# Reading a minibinder interface on a DUF4393 protein

The starting design is an 87-residue helical minibinder that rests its first and third helices against a DUF4393 domain-containing protein from Planctomycetota.

Target sequence, possibly a single domain of the protein: MIDEENAVTEVSKAIREIAKASGKAIDTVRSLGSFVADVISGPIDQAMGIVKDKLVYMRWERQARFIKRAEELFRKLGIANRHKAVPMSIAIPLLQSAFLEEDDELQDMWVQLLANAADADCRREVRRAYISILQDMTSLDAAIMQNSLRFLRNT

Starting binder: SVEELRAAYIKKVEIMLKKLILLNALASTTESPKRKQRAIEAFEENAEIVLKEVEKGEKNPNLKDLGEMFRKVLEALVRSFKADMAQ

Modelled complex:
């Protein structure tokens, strides 16, 4: 390791922070795998591959926050042991949006939406159209926004 | 610059609109009457906040086209919300 003794303090500090962040990313990937396996009862290997491909090297803290708050909510609502399997067609796009959500308040709404989808009495209350619209919302100019407006009006 | 002003405005309003869409989804899927009512009130409160931001854009010559477009989106979201709650 770079322990050039007293003279290389700033470089040594930076290297240690990088190593620590890498370890946290690995822990997040393991937590993600457990969470996906618990929530998505379908083809776990395929779901893991898709979600893992969206786990960029950055943003591990957003993913960890979402998982932690989702587990907390599931426990509070009493659905940790008996939740409805969330179909992959809902779970994958929802988790992809939620794992990268920068706004804490919006991320907590994604957590609540997942809990509603996992509720045993949830038929089609979580609509795929909502998820698709939210995934399509990006920085837009006026011309691009018209396509999004037509989509919103049809839901 | 003008480009930076426009990009910041778009990003701000998009986050606010995304919040309205999520609140509509929560109000539509929540079983608890208390939580449903809170989601409805949050939608209405946040829709007013978005309207004020849209009006700011409409009054700024560099943002007027964007503000007018976002007004149409907001009106469509409010209509969709009212239709969803009428069930």
């Amino acid at each position: 390791m770079i322990d050039e003794e007293n003279a290389v303090t700033e470089v040594s500090k930076a290297i240690r922070e990088i190593a620590k962040a890498s370890g946290k990313a690995i822990d997040t990937v393991r937590s993600l795998g457990s969470f996906v396996a618990d929530v998505i009862s379908g083809p776990i290997d395929q779901a893991m591959g898709i979600v893992k491909d969206k786990l960029v090297y950055m943003r591990w803290e957003r993913q960890a926050r979402f998982i932690k708050r989702a587990e907390e909510l599931f426990r509070k609502l009493g659905i940790a042991n008996r939740h409805k399997a969330v179909p992959m067609s809902i779970a994958i796009p929802l988790l992809q949006s939620a794992f990268l959500e920068e706004d804490d308040e919006l991320q907590d709404m994604w957590v609540q939406l997942l809990a509603n989808a996992a509720d045993a009495d949830c038929r089609r209350e979580v609509r795929r159209a909502y998820i698709s619209i939210l995934q399509d919302m990006t920085s837009l100019d006026a011309a691009i926004m018209q396509n999004s407006l037509r989509f919103l009006r049809n839901t | 610059s003008v480009e930076e002003l426009r990009a910041a405005y778009i990003k701000k309003v998009e986050i606010m609109l995304k919040k309205l869409i999520l609140l509509n989804a929560l109000a539509s899927t929540t079983e608890s009457p208390k939580r449903k009512q809170r989601a409805i009130e949050a939608f209405e409160e946040n829709a007013e906040i978005v309207l004020k931001e849209v009006e700011k854009g409409e009054k700024n010559p560099n943002l007027k086209d964007l503000g007018e477009m976002f007004r149409k989106v907001l009106e469509a979201l409010v209509r969709s919300f009212k239709a969803d709650m009428a069930q």

Every structure and outcome here is a computed view of the interface, and none is a laboratory measurement.

Helix 1 supplies most of the contact. Its Leu22 and Leu26 cover a hydrophobic patch that includes the target's Leu106, Met109, Trp110 and Leu113, while its Lys19 forms a salt bridge with target Glu105. On helix 3, the binder's Met69, Phe70 and Val73 gather around target Met145. Each variant is built on, and compared with, the best design so far, called the baseline.

## The faces of helices 1 and 3

M69L+A76Q is predicted to impair binding severely. In the baseline, binder Met69 lies against target Ala142 and Met145, and Ala76 just grazes target Arg153. The swaps bring in a branched side chain and a larger polar one, but the variant cannot be placed reliably on the target, so its contacts offer no explanation.

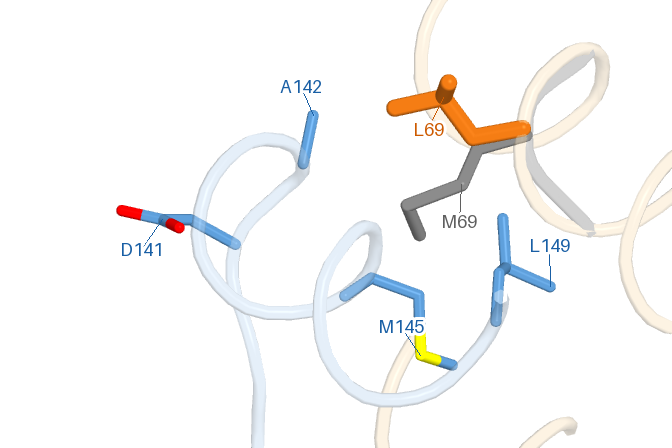
M69L overlaid on the baseline pose near target Ala142 and Met145, with the old side chain gray, the new one orange and target residues blue. Each close-up shows one of several predicted models, with close polar atoms joined by dashes; a bond that most other predictions lack is treated as absent in the text.

A large predicted loss of binding also follows E14D+K18Y. Binder Glu14 had rested on target Met137, and Lys18 on target Leu106 and Leu134. Aspartate keeps the negative charge on a shorter arm, and tyrosine replaces a flexible cation with a bulky ring. Either could be responsible, as no dependable pose emerges.

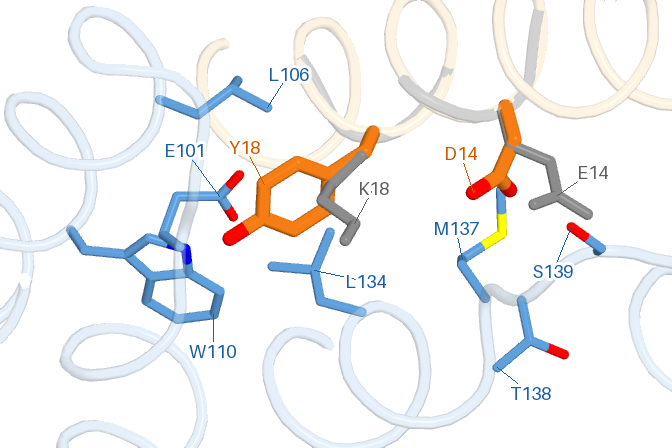
E14D and K18Y overlaid on the baseline pose, beside target Leu106, Leu134 and Met137.

E14R+E31G is predicted to improve binding greatly and becomes the baseline. Binder Arg14 keeps the contact with target Met137 and adds hydrogen bonds to the backbone of Met137 and Ser139. Arginine can donate to backbone carbonyls, which a charged glutamate cannot. Binder position 31, in a loop, only skims the target before and after, so the arginine is the likelier contributor, though the pair does not isolate it.

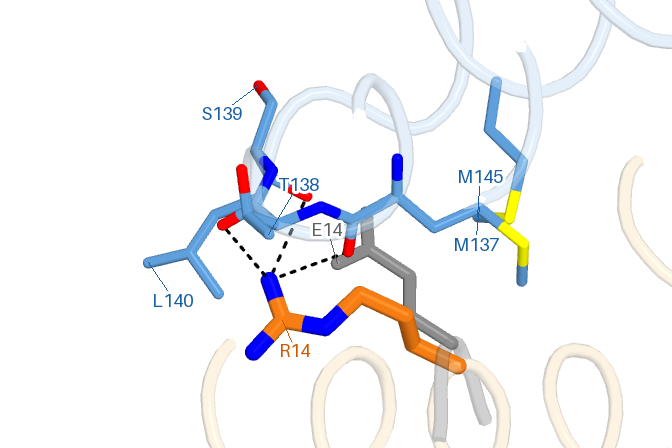
E14R beside target Met137, Thr138, Ser139 and Leu140.

With R14E+D84E, predicted binding is sharply impaired, and no reliable pose remains. The first swap removes the arginine's hydrogen bond donors. The second lengthens binder Asp84, which had formed salt bridges with target Arg124 and Arg127 and a hydrogen bond with Tyr130. Keeping a charge does not guarantee keeping its geometry, so both may matter.

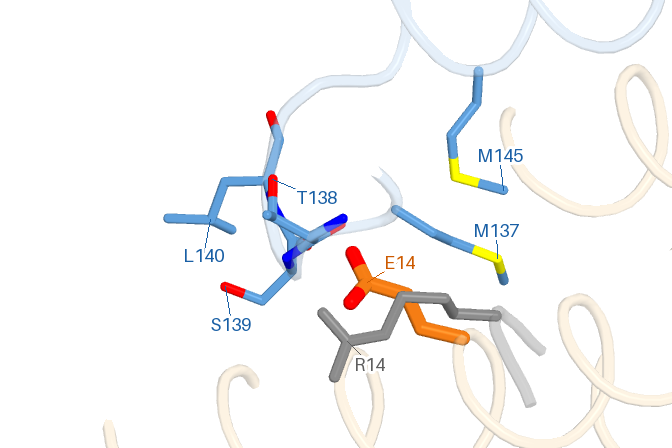
R14E beside target Met137, Ser139 and Leu140.

L22N+L77E leaves predicted binding about the same and is not kept. Binder Asn22 still meets target Leu106 and Met109 but gives up leucine's contacts with Trp110 and Leu134. Binder Glu77 brings its negative charge close to target Asp136. Both changes look unfavorable, but new contacts elsewhere may compensate, including a salt bridge from binder Lys19 to target Asp103.

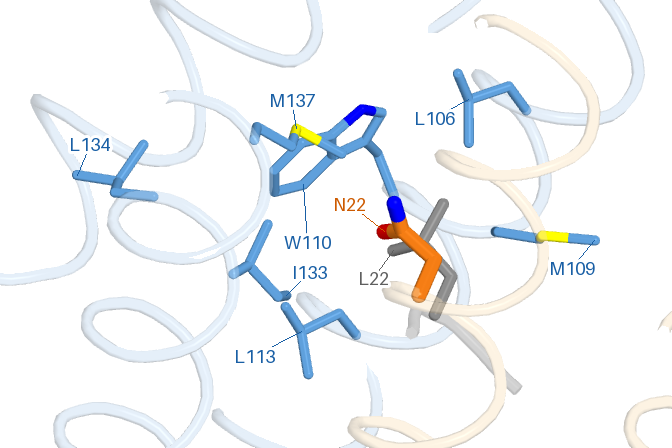
L22N among target Leu106, Met109, Trp110 and Leu134.

R14I+L26Q is predicted to impair binding. Binder Ile14 touches target Met137 and Leu140, but its side chain cannot make arginine's hydrogen bonds. Binder Gln26 exchanges leucine's packing against target Met109, Gln112 and Leu113 for a hydrogen bond to the Met109 backbone. The binder also shifts on the target, so the cost may extend beyond these sites.

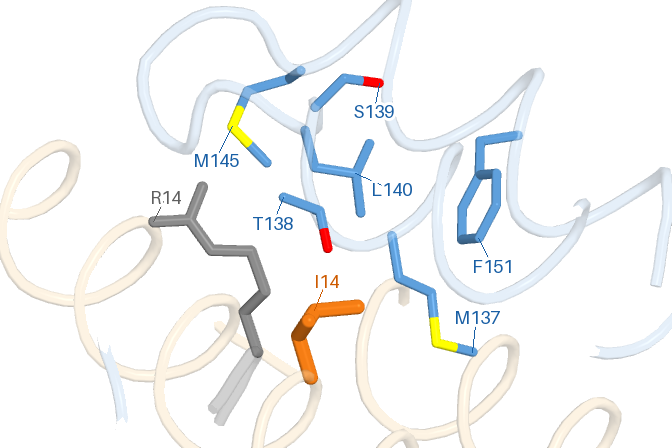
R14I near target Met137, Ser139 and Leu140.

## The Met109 patch and its polar surroundings

A39Y+S80K is predicted to improve binding, and both swaps carry forward. Neither original residue made steady contact with the target. The longer Lys80 reaches across to form a salt bridge with target Asp136 and a hydrogen bond with Ser132, whereas Tyr39 merely brushes target Gln112. Charge pairing is a plausible source of the gain, although binder Leu22 also picks up target Ile133 and Met137.

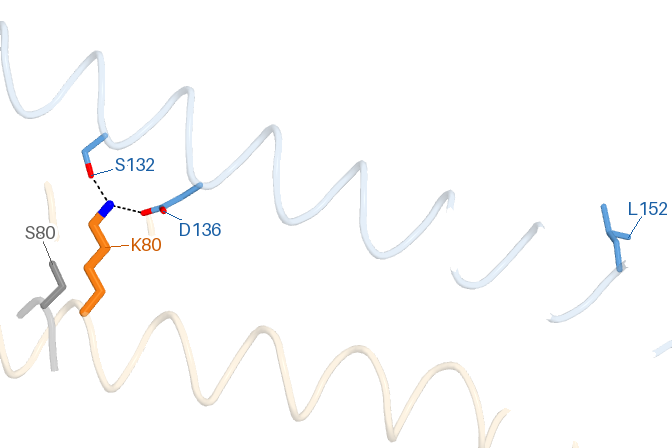
S80K with target Ser132, Asp136 and Leu152.

Predicted binding improves again with L22M+M69L, which becomes the baseline. Binder Met22 holds on to target Met109, Trp110, Ile133 and Met137 while letting go of Leu106, and its flexible, unbranched chain may settle more easily among them. Binder position 69 by now faces target Ala143, Ile144 and Asn147, with either methionine or leucine. On helix 2, Arg35 gains contact with target Leu77, and Tyr39 sits more firmly on target Gln112. M69L also appeared in a strongly unfavorable pair, a reminder that a paired result is weak evidence about either swap.

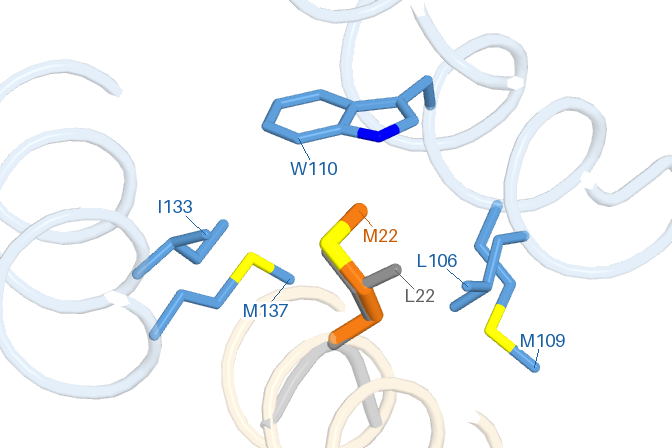
L22M among target Leu106, Met109, Trp110, Ile133 and Met137.

R14P+K18A is expected to impair binding drastically. In this baseline, binder Arg14 forms a salt bridge with target Asp141 and leans on Ile144, while binder Lys18 lies across target Leu106 and Met137. Proline removes the charge and tends to disrupt helices, and alanine lacks lysine's reach. These are likely costs, but there is no trustworthy pose to confirm them.

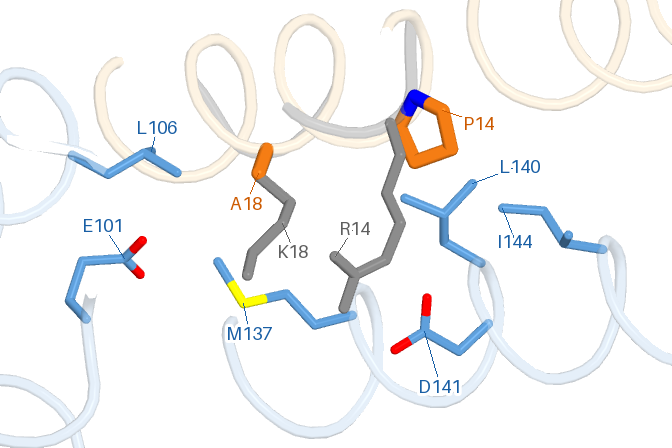
R14P and K18A overlaid on the baseline pose, near target Leu106, Met137, Asp141 and Ile144.

For R14E+M22L, the prediction is again severely impaired binding, without a settled pose. Binder Glu14 would present a negative charge to target Asp141, turning an attraction into a repulsion. Leucine at binder position 22 was compatible with well-defined complexes in earlier baselines, which makes the charge reversal the stronger suspect.

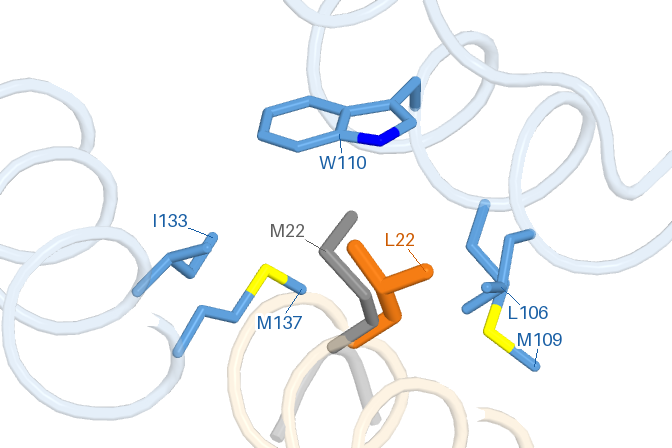
M22L overlaid on the baseline pose, among target Met109, Trp110, Ile133 and Met137.

M22L+G31S is predicted to impair binding. Binder Leu22 retains methionine's partners and regains target Leu106, and binder Ser31 adds a hydrogen bond to target Asp119 where glycine only skimmed the surface. These local contacts do not explain the decline. Elsewhere, binder Thr29 and Tyr39 lose their packing against target Asn116 and Gln112 respectively, which may signal a poorer overall fit.

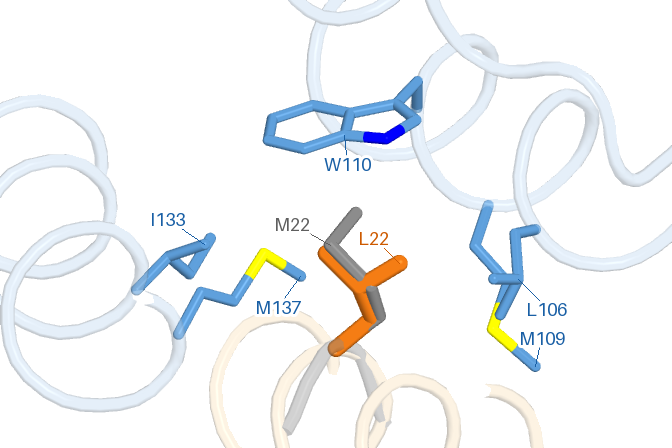
M22L with target Leu106, Met109, Trp110, Ile133 and Met137.

Binding is predicted to be greatly impaired by R14Q+M22A. Binder Gln14 still hydrogen bonds to target Asp141 but has no charge for a salt bridge. Binder Ala22 reaches only target Met109, losing Trp110, Ile133 and Met137 and probably leaving a gap. New salt bridges from binder Lys18 and Lys19 apparently cannot make up the difference.

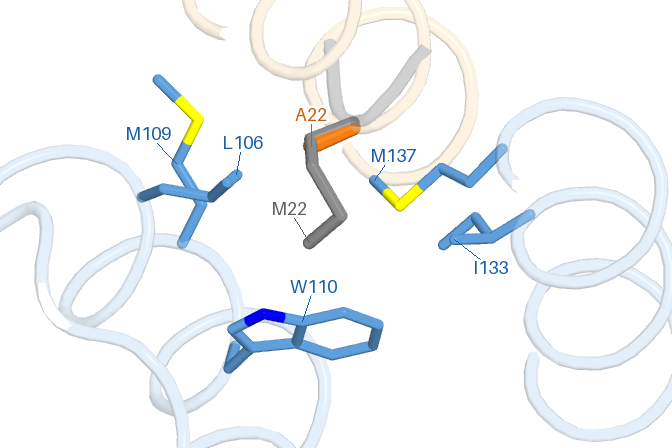
M22A among target Met109, Trp110, Ile133 and Met137.

L26Q+L69H is likewise predicted to impair binding heavily. Binder Leu26 had nestled against target Met109, Gln112 and Leu113, and glutamine hardly reaches them. Binder His69 gains a hydrogen bond to the backbone of target Ala143 but loses Ile144, and helix 2 loses contacts too. Both variants containing Gln26 fare poorly, suggesting a preference for a nonpolar residue there, though neither tests it alone.

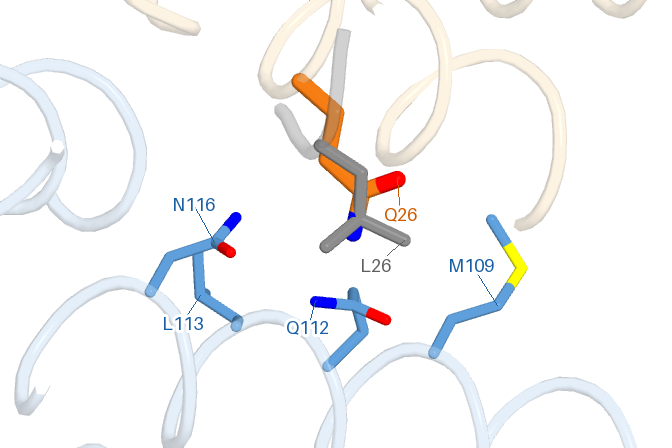
L26Q beside target Met109, Gln112, Leu113 and Asn116.

## Along the target from Asn147 to Ile133

D65E+L66Q is predicted to impair binding. Binder Asp65 hydrogen bonds to target Asn147, while the longer glutamate makes only glancing contact with Asn147 and Phe151. Binder Gln66 forms its own bond to Asn147, so that residue keeps a partner. The original geometry may be better, or Leu66, which had little target contact, may help support the binder's fold.

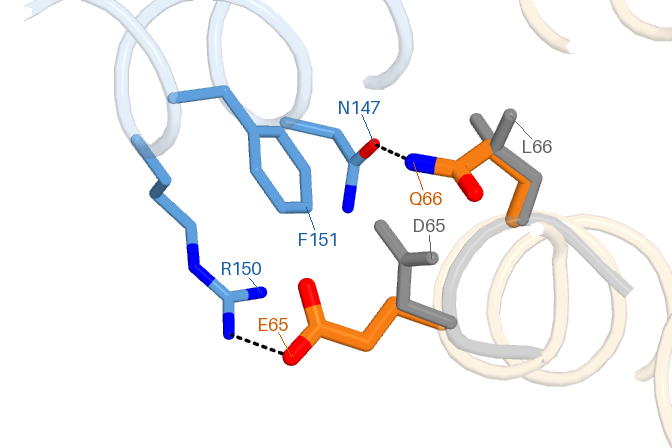
D65E and L66Q near target Asn147, Arg150 and Phe151.

At the same positions, D65F+L66A also impairs predicted binding. Binder Phe65 lies against target Phe151 but forfeits the hydrogen bond to Asn147, and binder Ala66 scarcely meets the target. Both variants at this site remove Asp65 and Leu66 together, so either loss could account for the results.

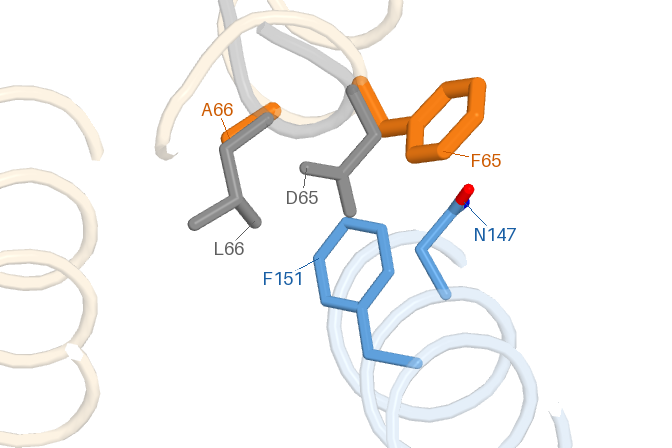
D65F and L66A beside target Asn147 and Phe151.

R14D+F70A is predicted to impair binding profoundly and yields no credible pose. Binder Arg14 and Phe70 had both pressed against target Ile144. Shortening them would strip away that cover, and Asp14 would put a like charge near target Asp141.

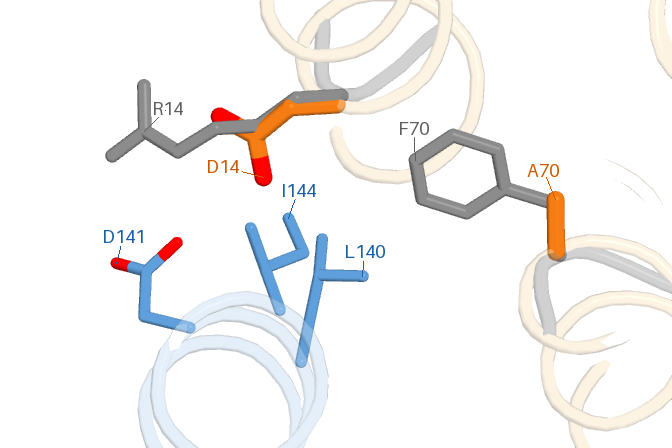
R14D and F70A overlaid on the baseline pose, with target Leu140, Asp141 and Ile144.

The prediction for L23F+A25D is impaired binding. Binder Phe23 touches target Met109 just as leucine did, so the ring finds no new partner. Binder Asp25 sits against target Ala129 and Ile133, close to Asp136. Placing a carboxylate on nonpolar surface beside another acid is the more evident liability.

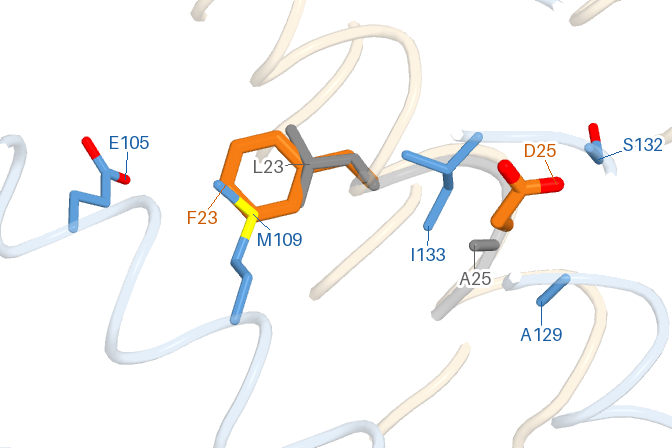
L23F and A25D near target Met109, Ala129, Ser132 and Ile133.

## The whole interface

The best design overall is the start plus E14R+L22M+E31G+A39Y+M69L+S80K. Its modelled interface is well defined, and it is predicted to bind far better than the start.

Its sequence: SVEELRAAYIKKVRIMLKKLIMLNALASTTGSPKRKQRYIEAFEENAEIVLKEVEKGEKNPNLKDLGELFRKVLEALVRKFKADMAQ

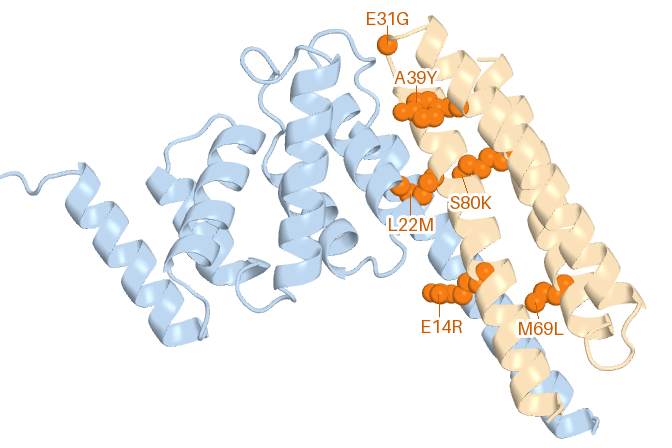
The whole complex, with the target pale blue, the binder pale orange and side chains that differ from the start shown as orange spheres.

The predictions favor a hydrophobic center with well-matched polar residues around it, although the paired swaps make each positional preference an inference. On binder helix 1, that means Met22 against the target's Met109, Trp110, Ile133 and Met137, a nonpolar Leu26 and a small, uncharged residue at 25. Position 22 shows some latitude, since a variant with asparagine there held level with an earlier leucine baseline. On helix 3, nonpolar Leu69 and Phe70 cover target Ile144.

Around that center, the most consistent preference is for arginine at binder position 14, facing target Asp141. The favored design also pairs binder Lys80 with target Asp136, Lys19 with target Glu105, Asp65 with target Asn147 and Tyr39 with target Gln112, and it keeps the long Lys18 side chain. The predictions argue against acids at binder positions 14 and 25, proline within helix 1, alanine at 22, and trading the packing at 26 and 69 for polar groups, even when those groups find a hydrogen bond.